The target is 7-cyano-7-deazaguanine synthase from Bacillaceae, an enzyme of queuosine biosynthesis.

Target sequence: MTRENDSVLVLASGGIDSTALIEYYASKKYKVSALFFDYGQISRTKELQAVRKVCSYYGIKLEEAQLGFTLKNTSGEFIGRNALFITSAFNFLPNNYSKISIGIHSGTPYYDCSKTFVEDFQRIVDGYFEGTVLIDVPFVEFTKGQIIEYCLQENVPINLTYSCENGYEKNCGKCLSCLDRREFLGKSDLM

The starting design is a 65-residue minibinder: MKLFIRDGNTYTTPDGWRVIVDDRIYLVTPDGEEIQAYGFAKENTLRAIESNPERMKRLSKRKFQ

The site centres on a target loop running from His105 to Ser114, which offers exposed backbone groups and the rings of Pro109, Tyr110 and Tyr111. Beside it, a target helix presents Leu176, Leu179, Asp180, Glu183 and Phe184, while other loops contribute Ser75, Glu77, Ile79, Thr143 and Glu165.

Every structure and effect described here is a computational prediction, not a measurement. Each variant makes changes to the binder and is compared with the template, meaning the best design up to that point.

## Variant 1: positions 56 and 59

Together, p.Met56Phe and p.Leu59Arg are predicted to destabilize the complex. In the second helix of the starting design, Met56 rests on target Pro109, and Leu59 on target Pro109 and Leu176. The variant has no reliable pose. A rigid ring and a charge may suit this nonpolar patch poorly, but their effects cannot be separated.

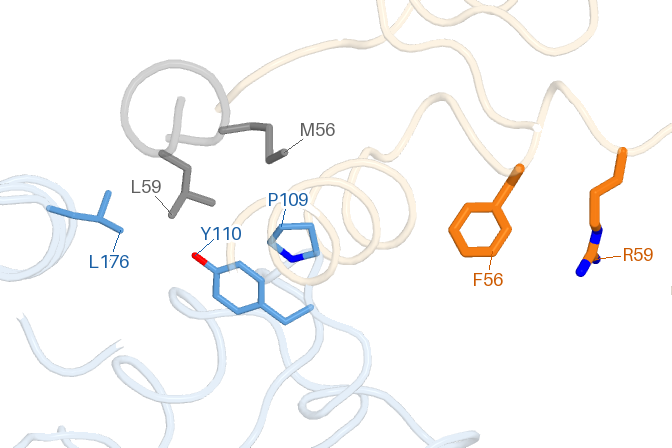
Changes p.Met56Phe and p.Leu59Arg are overlaid on the template pose, with old side chains gray, new ones orange and target Pro109, Tyr110 and Leu176 blue. In every panel, a dashed line is a polar contact in that particular model; some don't hold up in repeat predictions, and the text doesn't count them.

## Variant 2: position 44

The change p.Asn44Ser is predicted to destabilize the complex strongly. Asn44, in the binder's first helix, hydrogen-bonds to the backbone of target Thr108 and Cys113 and lies against Pro109 and Ser114. Serine is polar too, but may be too short to reach that backbone; the variant cannot be placed with confidence.

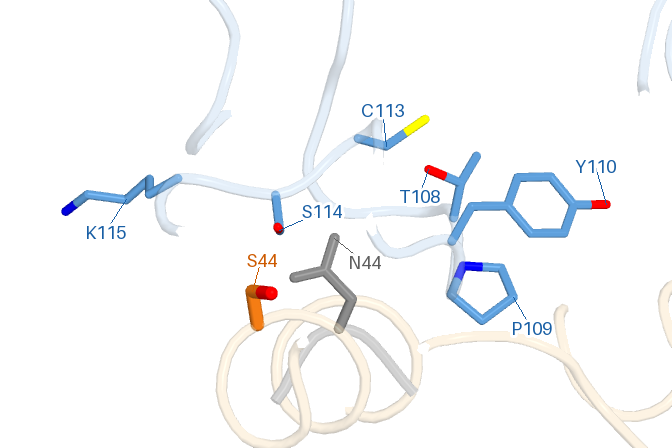
Change p.Asn44Ser is laid onto the template pose near target Thr108, Pro109, Cys113 and Ser114.

## Variant 3: position 55

A large destabilization is predicted for p.Arg55Lys. From the binder's second helix, Arg55 forms a salt bridge with target Asp180 and a hydrogen bond to the backbone of target Gly107. Lysine keeps the charge yet yields no dependable pose, suggesting that positive charge alone is insufficient here.

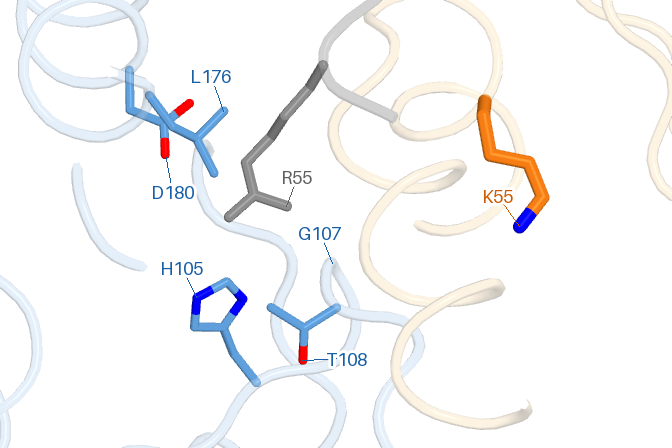
Change p.Arg55Lys is superimposed on the template pose beside target Gly107 and Asp180.

## Variant 4: positions 39 and 44

Combining p.Gly39Tyr with p.Asn44Trp is predicted to destabilize the complex severely. Gly39, in a binder loop, pairs backbone to backbone with target Tyr111, while binder Asn44 bonds to the same target loop. The new arrangement is uncertain. Either large ring could crowd this close approach.

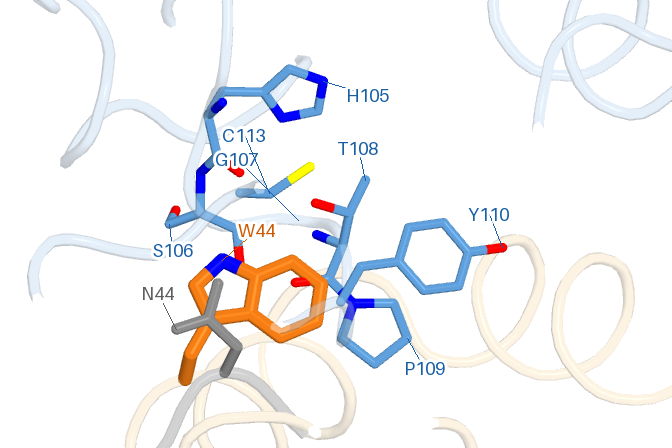
Change p.Asn44Trp is overlaid on the template pose near target Thr108, Pro109 and Cys113.

## Variant 5: positions 47 and 51

The pair p.Arg47Lys and p.Ser51Thr is predicted to stabilize the complex strongly, and both changes enter the template. In the binder's first helix, Lys47 lies against target Ser106 as arginine does. Thr51 settles against target Thr143, which serine only grazes, so its extra methyl group may improve the fit, although neither change is tested alone.

Elsewhere, binder Asn52 gains contact with target Phe184, and binder Arg58 with target Leu176. Hydrogen bonds from binder Asn52 to target Glu183 and from binder Arg55 to target Gly107 are lost.

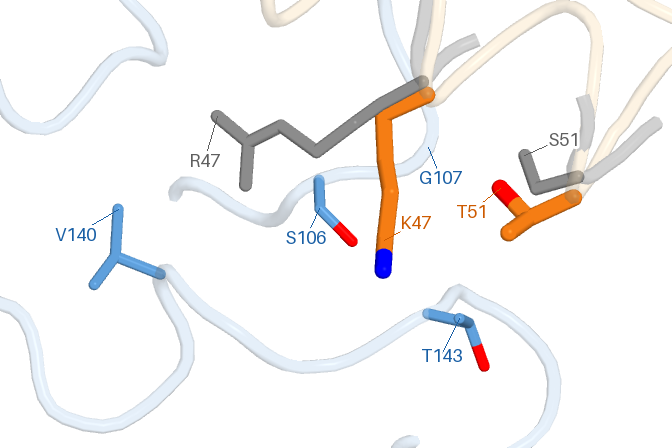
Changes p.Arg47Lys and p.Ser51Thr appear with target Ser106 and Thr143.

## Variant 6: position 45

With p.Thr45Val, the complex is predicted to be greatly destabilized. Either side chain touches target Pro109 from the first helix, so the local contact does not explain the cost of exchanging a hydroxyl for a methyl. Binder Glu43 gains contacts along target Ser114 to Thr116, but binder Ala48 leaves target Thr108 and binder Arg58 loses its salt bridge to target Glu183.

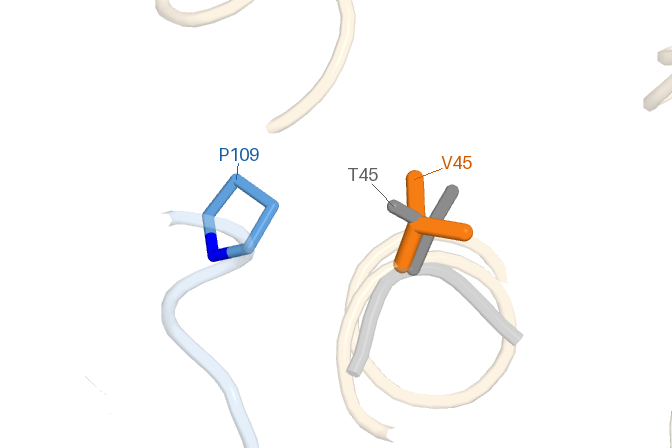
Change p.Thr45Val is shown beside target Pro109.

## Variant 7: position 62

The change p.Arg62Phe is predicted to destabilize the complex sharply. Arg62, in the binder's second helix, forms salt bridges with target Glu77 and Glu165 and leans on Leu176. Phenylalanine retains only the leucine contact, probably leaving the acidic groups without a suitable partner. Binder Thr51 also parts from target Thr143.

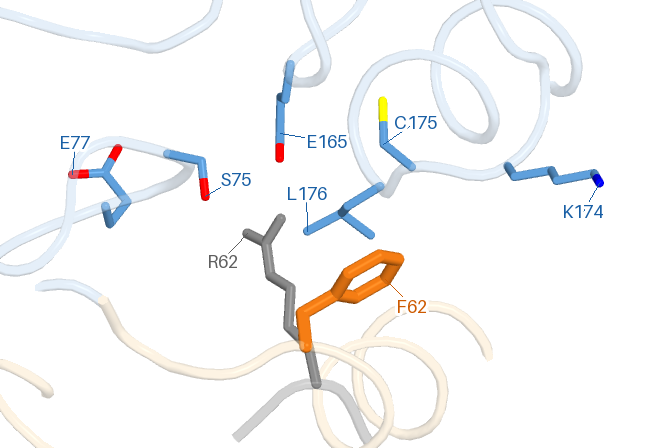
Change p.Arg62Phe is drawn with target Glu77, Glu165 and Leu176.

## Variant 8: positions 55 and 62

Introducing p.Arg55Glu with p.Arg62His is predicted to destabilize the complex. Binder Glu55 still touches target Asp180, but like charges replace the salt bridge. Binder His62 keeps target Leu176 without bridging to Glu77 or Glu165. Poorer charge matching is a plausible cause, though the contacts do not explain why this pair costs less than p.Arg62Phe alone.

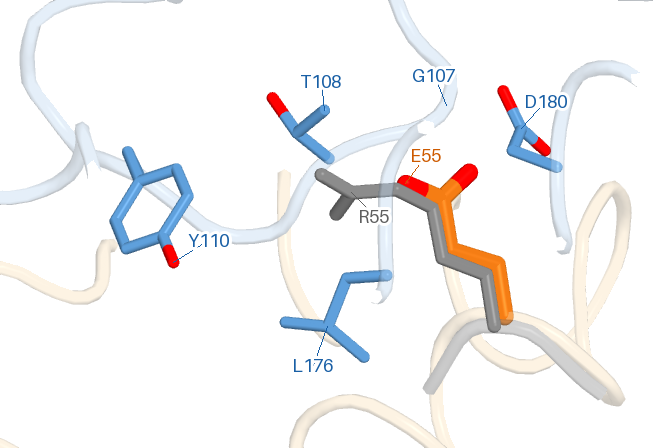
Change p.Arg55Glu appears among target Gly107, Leu176 and Asp180.

## Variant 9: positions 52 and 55

For p.Asn52Leu with p.Arg55Val, the prediction is a large destabilization. Asn52, in the loop between the binder's helices, touches target Phe184, while binder Arg55 pairs with target Asp180. No trustworthy pose emerges. Removing polar groups beside the acidic target helix may be responsible, with the share of each change unknown.

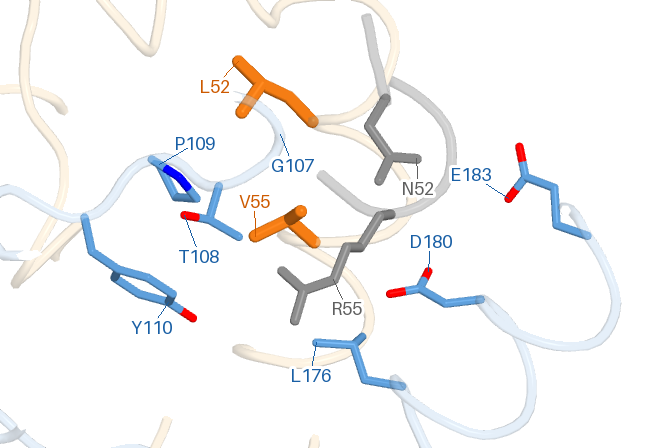
Changes p.Asn52Leu and p.Arg55Val are laid onto the template pose near target Gly107, Asp180 and Glu183.

## Variant 10: position 39

On its own, p.Gly39Val is predicted to destabilize the complex strongly. Valine preserves the backbone hydrogen bond to target Tyr111 and adds contact with target Ile79. However, binder Ala48 loses target Thr108 and Pro109, and binder Asn52 loses target Phe184. A side chain here may alter how the rest of the binder sits.

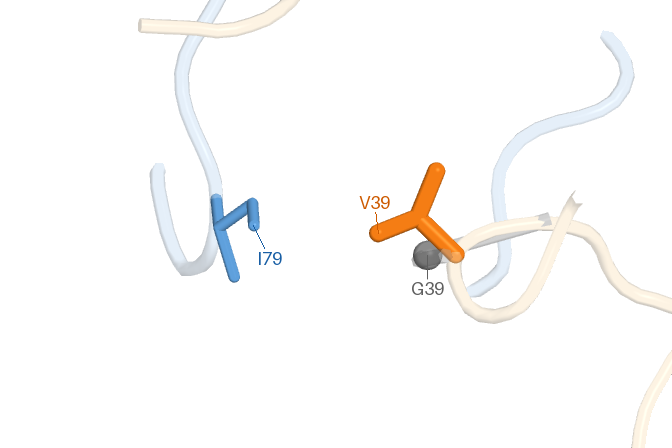
Change p.Gly39Val is shown next to target Ile79.

## Variant 11: position 55

The change p.Arg55Tyr is predicted to stabilize the complex and is carried into the template. Tyrosine gives up the salt bridge to target Asp180 but stays against that residue, extends contact to target Thr108 and Leu176, and hydrogen-bonds to target Tyr110. A broad ring with a polar tip seems to suit this partly nonpolar space between loop and helix. Binder Asn52 also gains a hydrogen bond to the backbone of target Gly107, while binder Asn44 loses its bond to target Thr108.

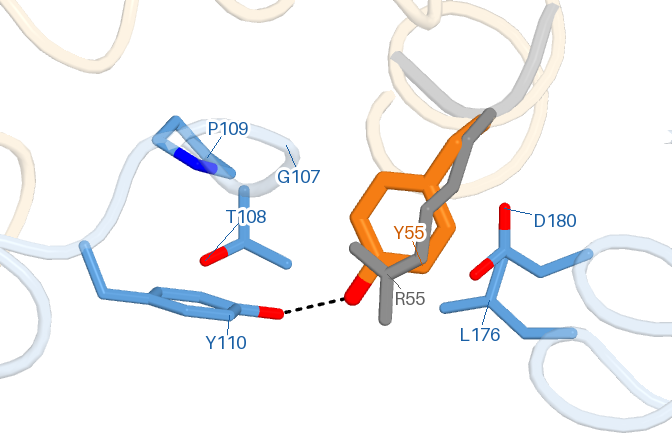
Change p.Arg55Tyr is drawn among target Thr108, Tyr110, Leu176 and Asp180.

## Variant 12: position 52

A severe destabilization is predicted for p.Asn52Leu. In the current template, binder Asn52 hydrogen-bonds to target Asp180 and the Gly107 backbone while touching Phe184. Leucine is similar in size, but its side chain cannot make those bonds, which may be why the variant lacks a credible pose.

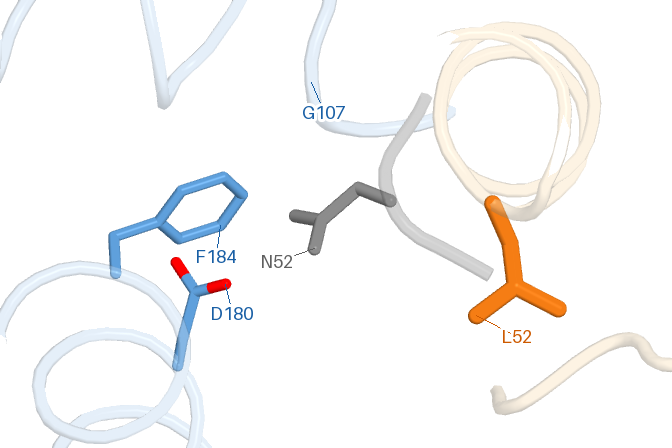
Change p.Asn52Leu is superimposed on the template pose with target Gly107, Asp180 and Phe184.

## Variant 13: positions 45 and 59

Jointly, p.Thr45Leu and p.Leu59Phe are predicted to destabilize the complex greatly. Binder Thr45 and Leu59 both meet target Pro109, and the leucine also reaches target Tyr110 and Leu176. The variant's placement is unresolved. Both replacements are larger, so crowding around the proline is possible from either position.

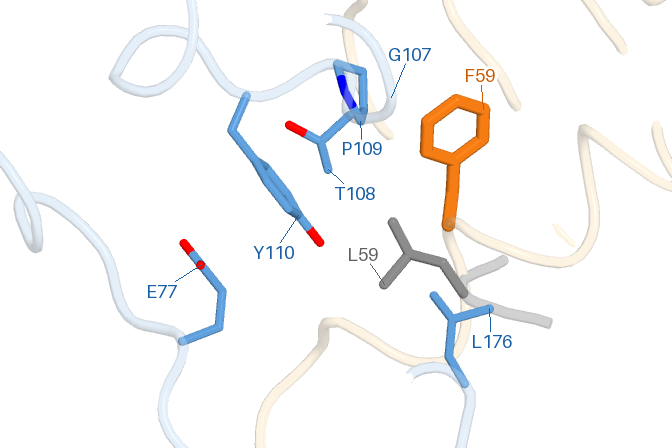
Change p.Leu59Phe appears with target Pro109, Tyr110 and Leu176.

## Variant 14: positions 39 and 59

Pairing p.Gly39Trp with p.Leu59Ser is predicted to destabilize the complex strongly. Binder Trp39 keeps the backbone bond to target Tyr111 and adds contact with Ile79 and Tyr110. Binder Ser59 only skims target Pro109, Tyr110 and Leu176, where leucine fits closely, and the pose shifts. Lost hydrophobic packing, added loop bulk or both could account for the result.

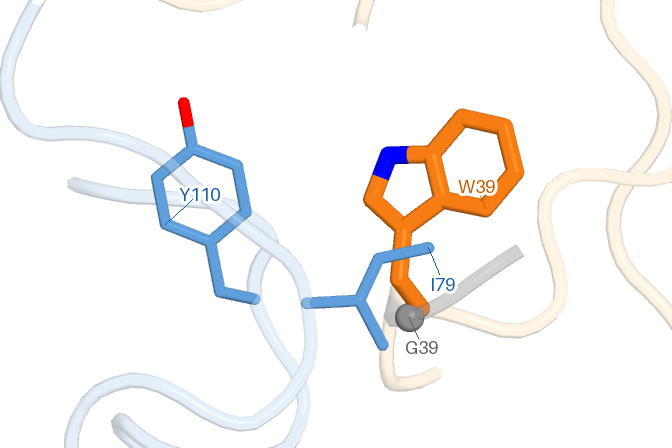
Change p.Gly39Trp is shown beside target Ile79 and Tyr110.

## Variant 15: positions 54 and 55

With p.Glu54Asp and p.Tyr55Met, the predicted destabilization is large. Binder Glu54 only brushes target Glu183, and aspartate has no consistent contact. Binder Met55 just grazes target Gly107, giving up tyrosine's packing and its hydrogen bond to target Tyr110. Binder Asn52 also loses target Asp180 and Phe184. The lost contacts cluster around position 55, but an effect of p.Glu54Asp on the helix cannot be excluded.

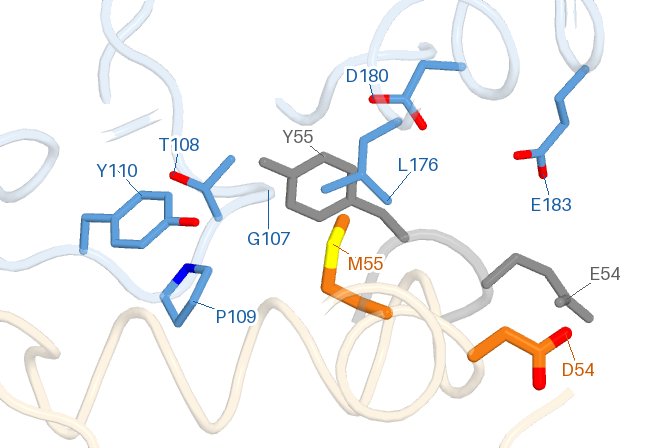
Changes p.Glu54Asp and p.Tyr55Met are drawn with target Gly107, Tyr110, Asp180 and Glu183.

## Variant 16: position 44

The change p.Asn44Val is predicted to destabilize the complex sharply. Valine still touches target Pro109 and Ser114 and adds Tyr110, but the hydrogen bond to the target Cys113 backbone disappears. New contacts elsewhere, including a salt bridge from binder Lys47 to target Glu141, do not compensate. Taken with the serine variant, this suggests that both the reach and the polarity of asparagine matter.

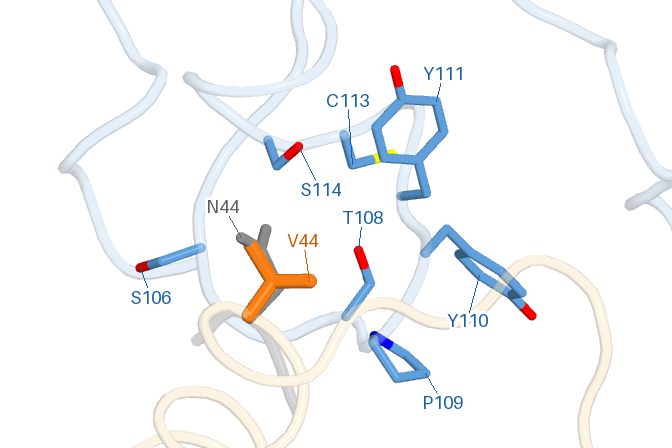
Change p.Asn44Val appears among target Pro109, Tyr110, Cys113 and Ser114.

## Variant 17: positions 51 and 52

Together, p.Thr51Gln and p.Asn52Tyr are predicted to destabilize the complex severely. Binder Gln51 keeps target Thr143 and adds a hydrogen bond to target Ser106. Binder Tyr52 lies against target Gly107, Lys144 and Phe184 but lacks asparagine's bonds to Gly107 and Asp180. Binder Tyr55 also loses its bond to target Tyr110. These losses may outweigh the gains, though neither change is isolated.

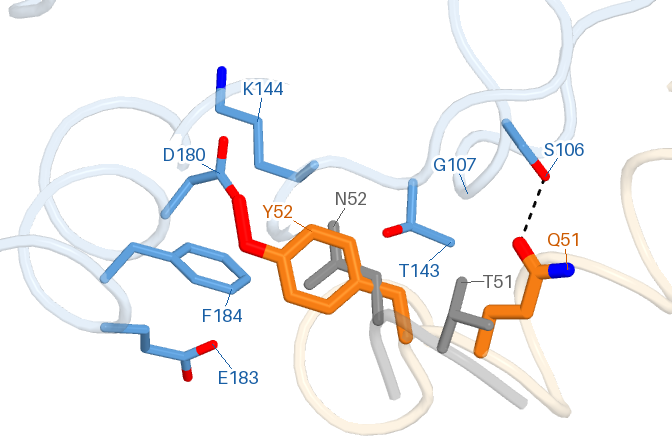
Changes p.Thr51Gln and p.Asn52Tyr are shown with target Ser106, Gly107, Thr143, Lys144 and Phe184.

## The design and its interface

The best design overall is variant 11, which carries p.Arg47Lys, p.Ser51Thr and p.Arg55Tyr. Its interface is confidently modelled, and its complex is predicted to be far more stable than that of the starting design.

Final sequence: MKLFIRDGNTYTTPDGWRVIVDDRIYLVTPDGEEIQAYGFAKENTLKAIETNPEYMKRLSKRKFQ

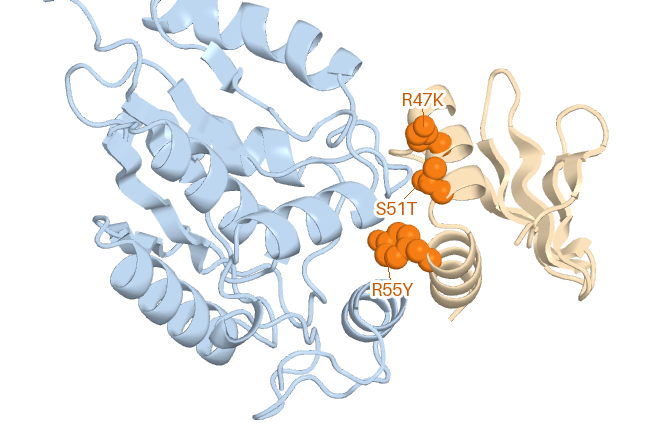
The whole final complex shows the target in pale blue and the binder in pale orange, with side chains that differ from the start as orange spheres.

The predictions favor a binder that follows the target loop around Pro109 closely. Binder Gly39 and Ala41 pair with the backbone of target Tyr111 and Pro109, binder Phe40 covers target Pro109 and Tyr110, and binder Asn44 supplies an amide to the target Cys113 backbone. Threonine is preferred at binder position 45, and the combination of Lys47 and Thr51 further along that helix.

Toward the target helix, they favor a hydrogen-bonding asparagine at binder position 52, tyrosine's ring and hydroxyl at 55, and nonaromatic hydrophobic side chains at 56 and 59, although those last positions are only changed in pairs. Binder Arg58, Arg62 and Lys63 complement the acidic rim of target Glu183, Glu165 and Glu77.

The predictions argue against adding bulk at binder position 39, making 44, 45 or 52 nonpolar, and removing the positive charge at 62. They also discourage accepting new packing at the expense of the hydrogen bonds made by binder Asn44, Asn52 and Tyr55.